# Tuning a nanobody against a bacterial ubiquitin-like domain

The surface covered by this nanobody comprised a helix rich in arginine and glutamine, a neighboring strand and the surrounding loops of a bacterial ubiquitin-like domain-containing protein. The structures and binding outcomes here were all computed, and none is an experimental result.

Target sequence: MENDNGKEKADKDDNKIELEFVTTGGDLTDTFPENQPLHALKRQVMQRLGLDPSQADQFTVLRDGVELDESKKLSELGLTAGTVLFIERREVVKV

Starting nanobody: EVQLVESGGGLVQAGGSLRLSCVASGITISSRWMAWYRQPPGNERDWVATIYGGETDYADSVKGRFTVSRDNAKNTLYLQMNSLEPEDTATYYCWDPDDKIWGQGTLVTVSS

Numbering runs sequentially along each chain rather than following an antibody scheme. Residues belong to the binder unless labeled as the target's, and each mutant was built on, and compared with, the best design so far.

## 1. Y52S

Y52 in CDR2 lay against Q47 on the target helix. With serine there, the mutant ranked lower and had no reliable binding pose. Serine was probably too short to replace the ring's packing.

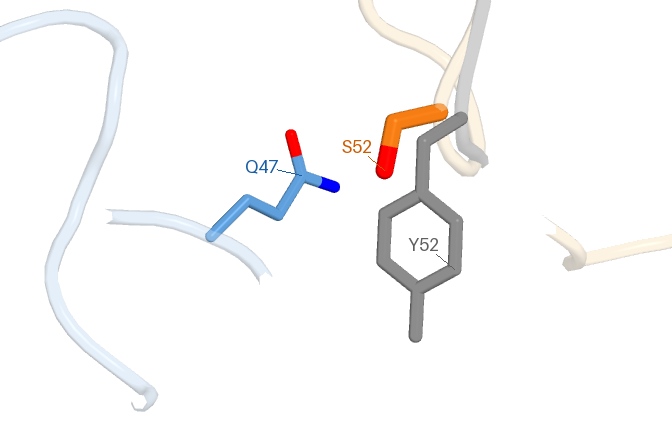
Y52S overlaid on the earlier pose near target Q47, with the old side chain gray, the new one orange and target residues blue. In every panel, a dashed line is a polar contact in that particular model; the text counts only contacts that most of the models share.

## 2. D99N

D99 in CDR3 had no consistent contact with the target. Removing its charge left the ranking essentially unchanged, and aspartate was kept. Asparagine found no partner either, which likely explains the indifference.

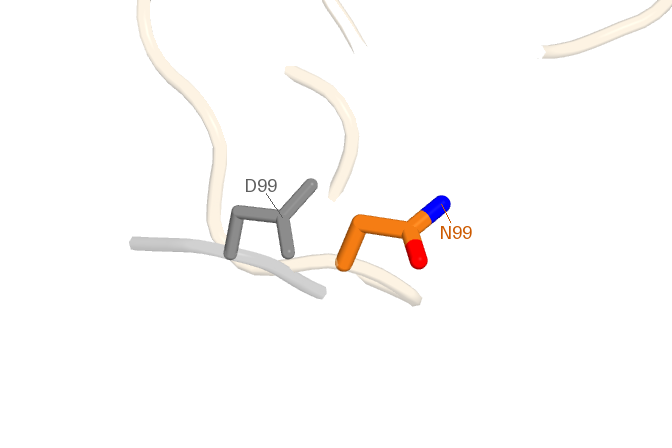
D99N, with no target residue near enough to draw.

## 3. E55L

E55 in CDR2 formed a salt bridge with target R43 and touched target P53, but also sat near the like charge of target D52. The leucine mutant was predicted to bind far better and became the best design so far.

L55 rested on target P53 and S54. Hydrogen bonds appeared from W33 to target Q47 and from D57 to target H39, while the E44 contact with target N35 and the D98 bridge to target R48 disappeared. Relieving repulsion and putting a nonpolar group against proline plausibly outweighed the lost bridges.

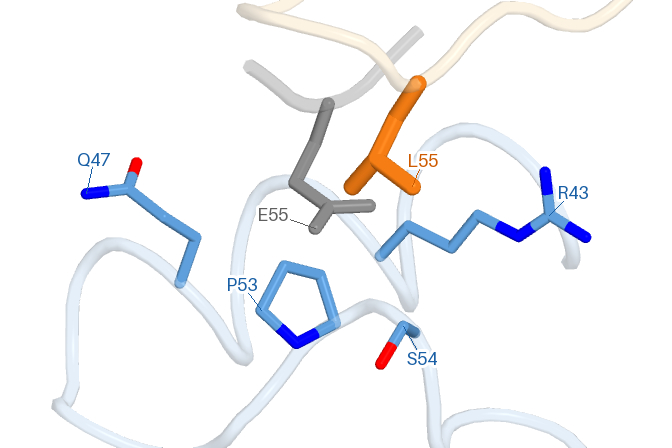
E55L with target R43, Q47, P53 and S54.

## 4. K100H

K100 in CDR3 paired with the charge of target D30 and leaned on target T31. Histidine ranked far lower. It hydrogen-bonded to both strand residues, but the salt bridge was gone, as was the L55 contact with target S54. In this setting, a mostly neutral ring may have been a poor substitute for a full positive charge.

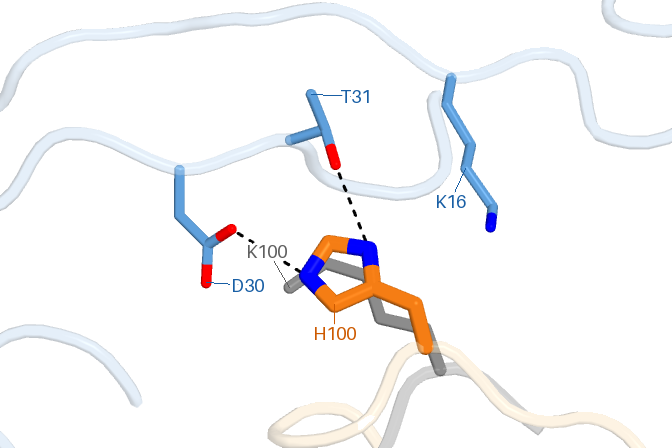
K100H with target K16, D30 and T31.

## 5. Y52L

Y52 now both packed against and hydrogen-bonded to target Q47. Predicted binding was worse with leucine. L52 kept the packing but had no hydroxyl for the bond, and W33 also lost its hold on that glutamine. This suggested that the two aromatic residues had worked as a pair.

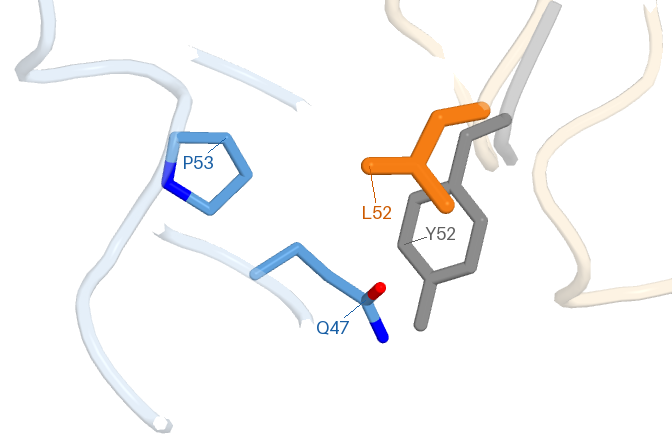
Y52L with target Q47 and P53.

## 6. G53K

G53 in CDR2 made no lasting contact with the target. The lysine mutant ranked higher and was carried forward. K53 made none either, so contacts did not explain the gain, though replacing glycine might have stiffened the loop.

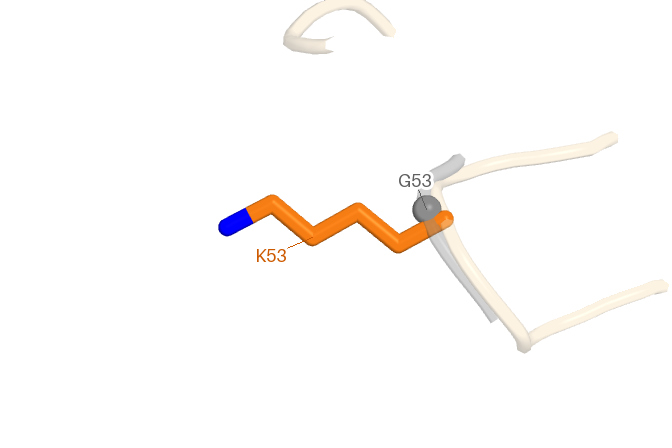
G53K, with no target residue within drawing range.

## 7. Y52W/L55S/D57P/D98E

Y52 touched target Q47, and L55 covered target P53 and S54. D57 in CDR2 bonded to target H39 and R43, while D98 in CDR3 only grazed target R48. Together, the mutations ranked far lower.

No dependable pose emerged. Losing the leucine packing and the aspartate's salt bridge could both have hurt, and proline may have distorted the backbone, but these effects could not be separated.

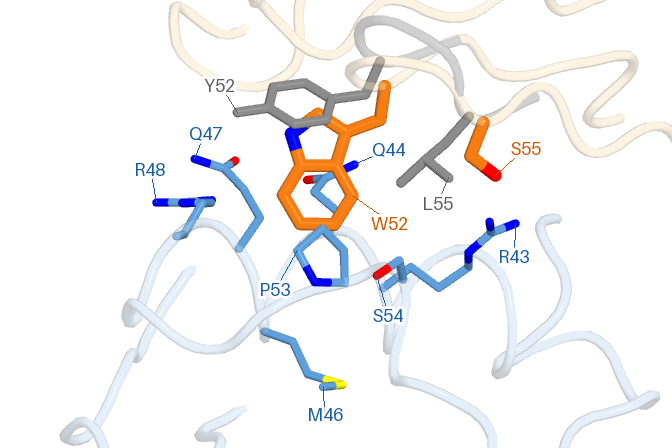
Y52W and L55S overlaid on the earlier pose, near target R43, Q47, P53 and S54.

## 8. R32N/W33S/Y52L/K100H

In CDR1, R32 had no stable contact, whereas W33 spread over target R43, Q44, Q47 and P53. Y52 touched target Q47, and K100 bridged to target D30. This combination was predicted to bind better and became the best design so far.

N32 and S33 only brushed target Q47, and L52 took over the patch that tryptophan had covered. H100 hydrogen-bonded to target D30 and T31. T50 replaced P97 against target Q44, the K53 backbone bonded to target Q47, and D98 regained its bridge to target R48.

Y52L and K100H had each ranked lower alone, so their context mattered. Shrinking residue 33 may have let leucine settle onto the helix, although no single mutation could be credited.

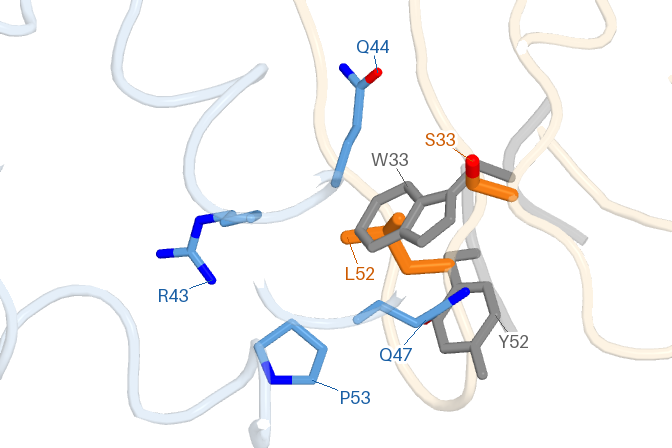
Y52L and W33S with target R43, Q44, Q47 and P53.

## 9. T50L/L52E/W95I/P97W

T50 in CDR2 touched target Q44, beside the L52 patch. In CDR3, W95 lay on target K16 and P33, and P97 skimmed target D30 and R48. The mutant fell far lower in the ranking, with no trustworthy pose. Burying a charge at 52 or reshaping CDR3 might have been responsible.

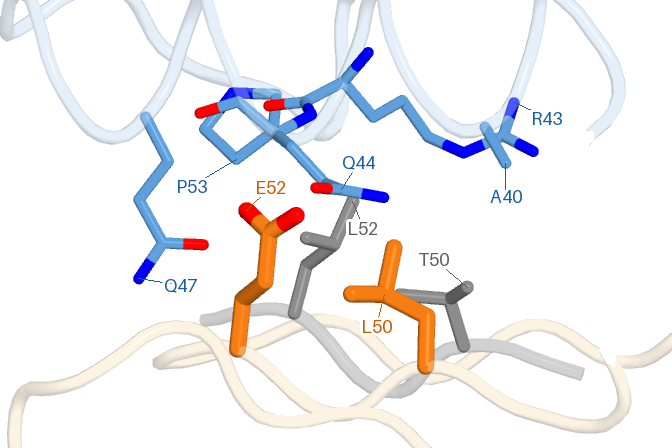
L52E and T50L with target A40, R43, Q44, Q47 and P53.

## 10. D98S

D98 held a salt bridge to R48 on the target helix. Serine was predicted to bind far worse and hardly reached the arginine.

T50 and L52 came off target Q44, and K53 lost its backbone bond to target Q47. New contacts from P97 to target Q44 and H100 to target K16 evidently did not compensate. The charge pair probably helped seat the helix in this arrangement.

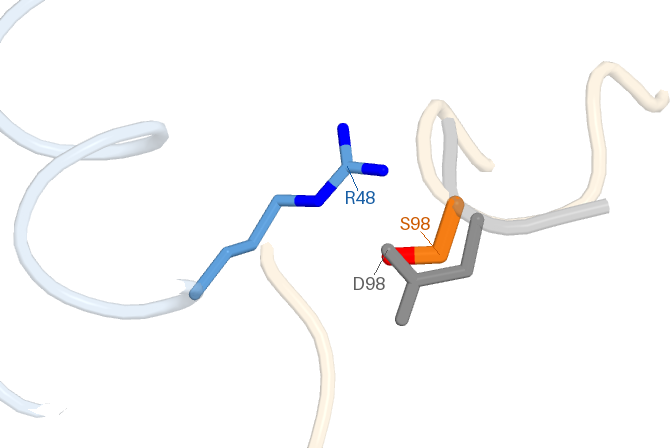
D98S with target R48.

## 11. H100Y

H100 packed against and hydrogen-bonded to target D30 and T31. The tyrosine mutant ranked lower. Its ring lay across target K16, T31, F32 and P33, but made neither hydrogen bond.

D57 and P97 gained packing on the helix, while T50 left target Q44 and W95 left target K16. Polar pairing with the strand seemed more valuable than broader coverage.

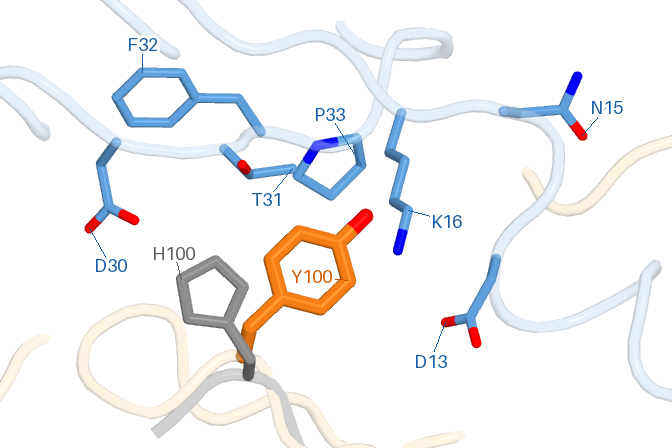
H100Y with target K16, D30, T31, F32 and P33.

## 12. T50G

T50 rested against target Q44. Removing its side chain made predicted binding far worse. Glycine had no steady contact, and the losses spread: L52 left target Q44, K53 lost its bond to target Q47, and W95 left target K16. Threonine likely supported its neighbors, since a beta-branched residue also favors an extended backbone.

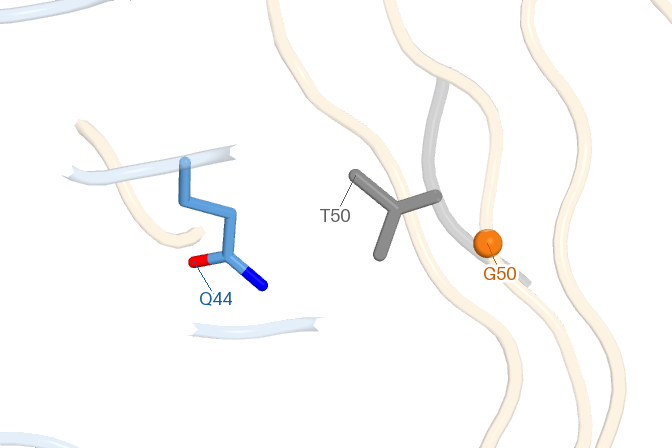
T50G with target Q44.

## 13. L52Y/K53G/L55E/H100K

These mutations restored starting residues. L52 and L55 had packed on the target's helix and following loop, K53 had bonded to target Q47, and H100 to target D30 and T31. The mutant ranked far lower.

K100 recovered the bridge to target D30, but Y52 covered only target R43 and Q44, G53 scarcely met target Q47, and E55 touched just target S54. P97 replaced T50 at target Q44. Thinner CDR2 packing may have contributed, though no reversion was isolated.

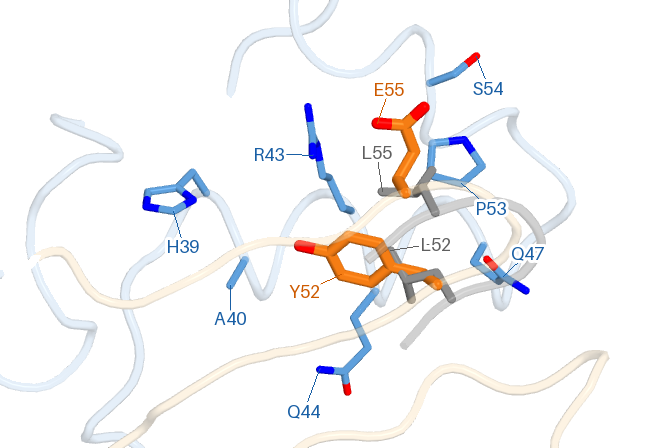
L52Y and L55E with target R43, Q44, Q47, P53 and S54.

## 14. S33W

S33 made only glancing contact with target Q47. Bringing tryptophan back gave a mutant predicted to bind far worse, without a convincing pose. It presumably competed for the space L52 now occupied, consistent with the earlier decline when Y52L was placed beside W33.

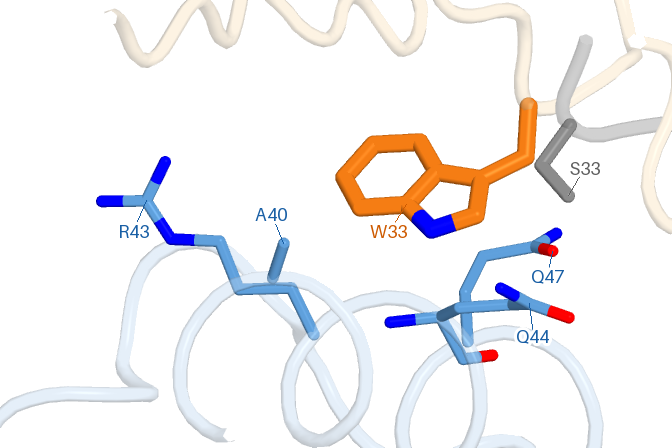
S33W with target A40, R43, Q44 and Q47.

## 15. T28D/L52W/K53G/H100G

T28 in CDR1 had no regular target contact. L52 and K53 engaged the target helix, and H100 its strand. The combined mutations ranked far lower and yielded no credible pose. Crowding at 52, extra flexibility from glycine and loss of the strand bonds were all possible causes.

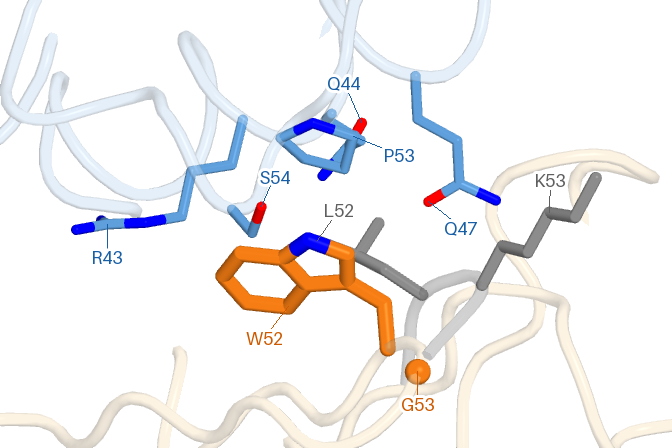
L52W and K53G with target R43, Q44, Q47, P53 and S54.

## 16. S33Q/T50L/L52F/D57N

S33, T50 and L52 all faced the target helix, and D57 bridged to target R43. Predicted binding was far worse, and the pose was uncertain. The larger side chains may have overfilled the site while asparagine removed a charge pair, but blame could not be assigned individually.

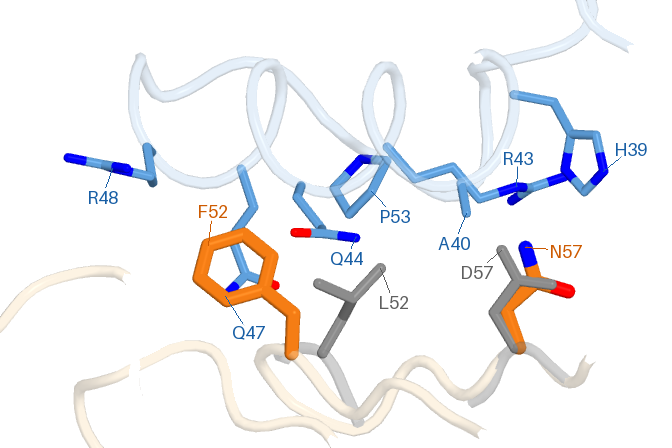
L52F and D57N overlaid on the earlier pose, near target H39, R43, Q44 and Q47.

## 17. S33Y

S33, lightly touching target Q47, was replaced by tyrosine. This mutant ranked far lower. Y33 hydrogen-bonded to the backbone of target A40 and, along with P97, packed on target Q44. However, T50 and L52 lost that glutamine, and K53 lost its bond to target Q47. The ring apparently made its own contacts at the expense of CDR2.

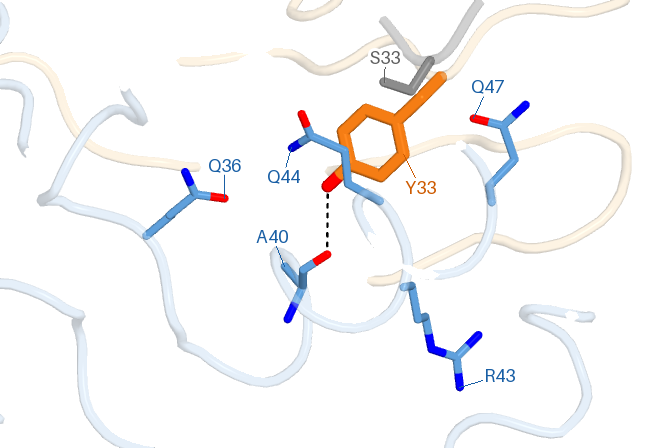
S33Y with target Q36, A40, R43, Q44 and Q47.

## What this target wants from a binder

The best design overall was mutant 8, carrying R32N/W33S/Y52L/G53K/E55L/K100H. It ranked far higher than the start and had a confidently predicted interface.

Final sequence: EVQLVESGGGLVQAGGSLRLSCVASGITISSNSMAWYRQPPGNERDWVATILKGLTDYADSVKGRFTVSRDNAKNTLYLQMNSLEPEDTATYYCWDPDDHIWGQGTLVTVSS

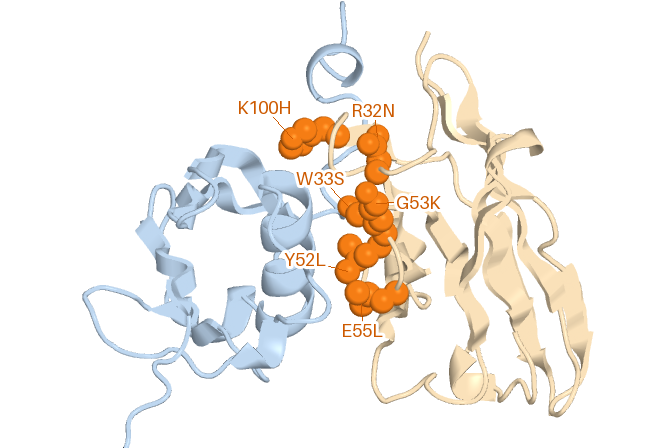
The final complex, with the target pale blue, the binder pale orange and side chains differing from the start as orange spheres.

The predictions favored compact packing on the target helix: T50 against target Q44, L52 across target R43, Q44, Q47 and P53, and a small residue at 33 to leave room. Nonpolar L55 suited target P53 and S54, and K53 was preferred to glycine for unclear reasons.

Around that patch, they favored polar partners. D98 paired with target R48, D57 with target R43 (never tested alone), and H100 with target D30 and T31, although lysine ranked higher at 100 alongside W33 and Y52. The framework also contributed, with R45 and W47 bonding through the backbone to target N35, D46 pairing with target K73, and Y37 and W102 joining CDR3's W95 on target P33.

The predictions argued against an acid at 55, an aromatic at 33 beside L52, tyrosine at 100, and stripping away the T50 side chain or the D98 charge.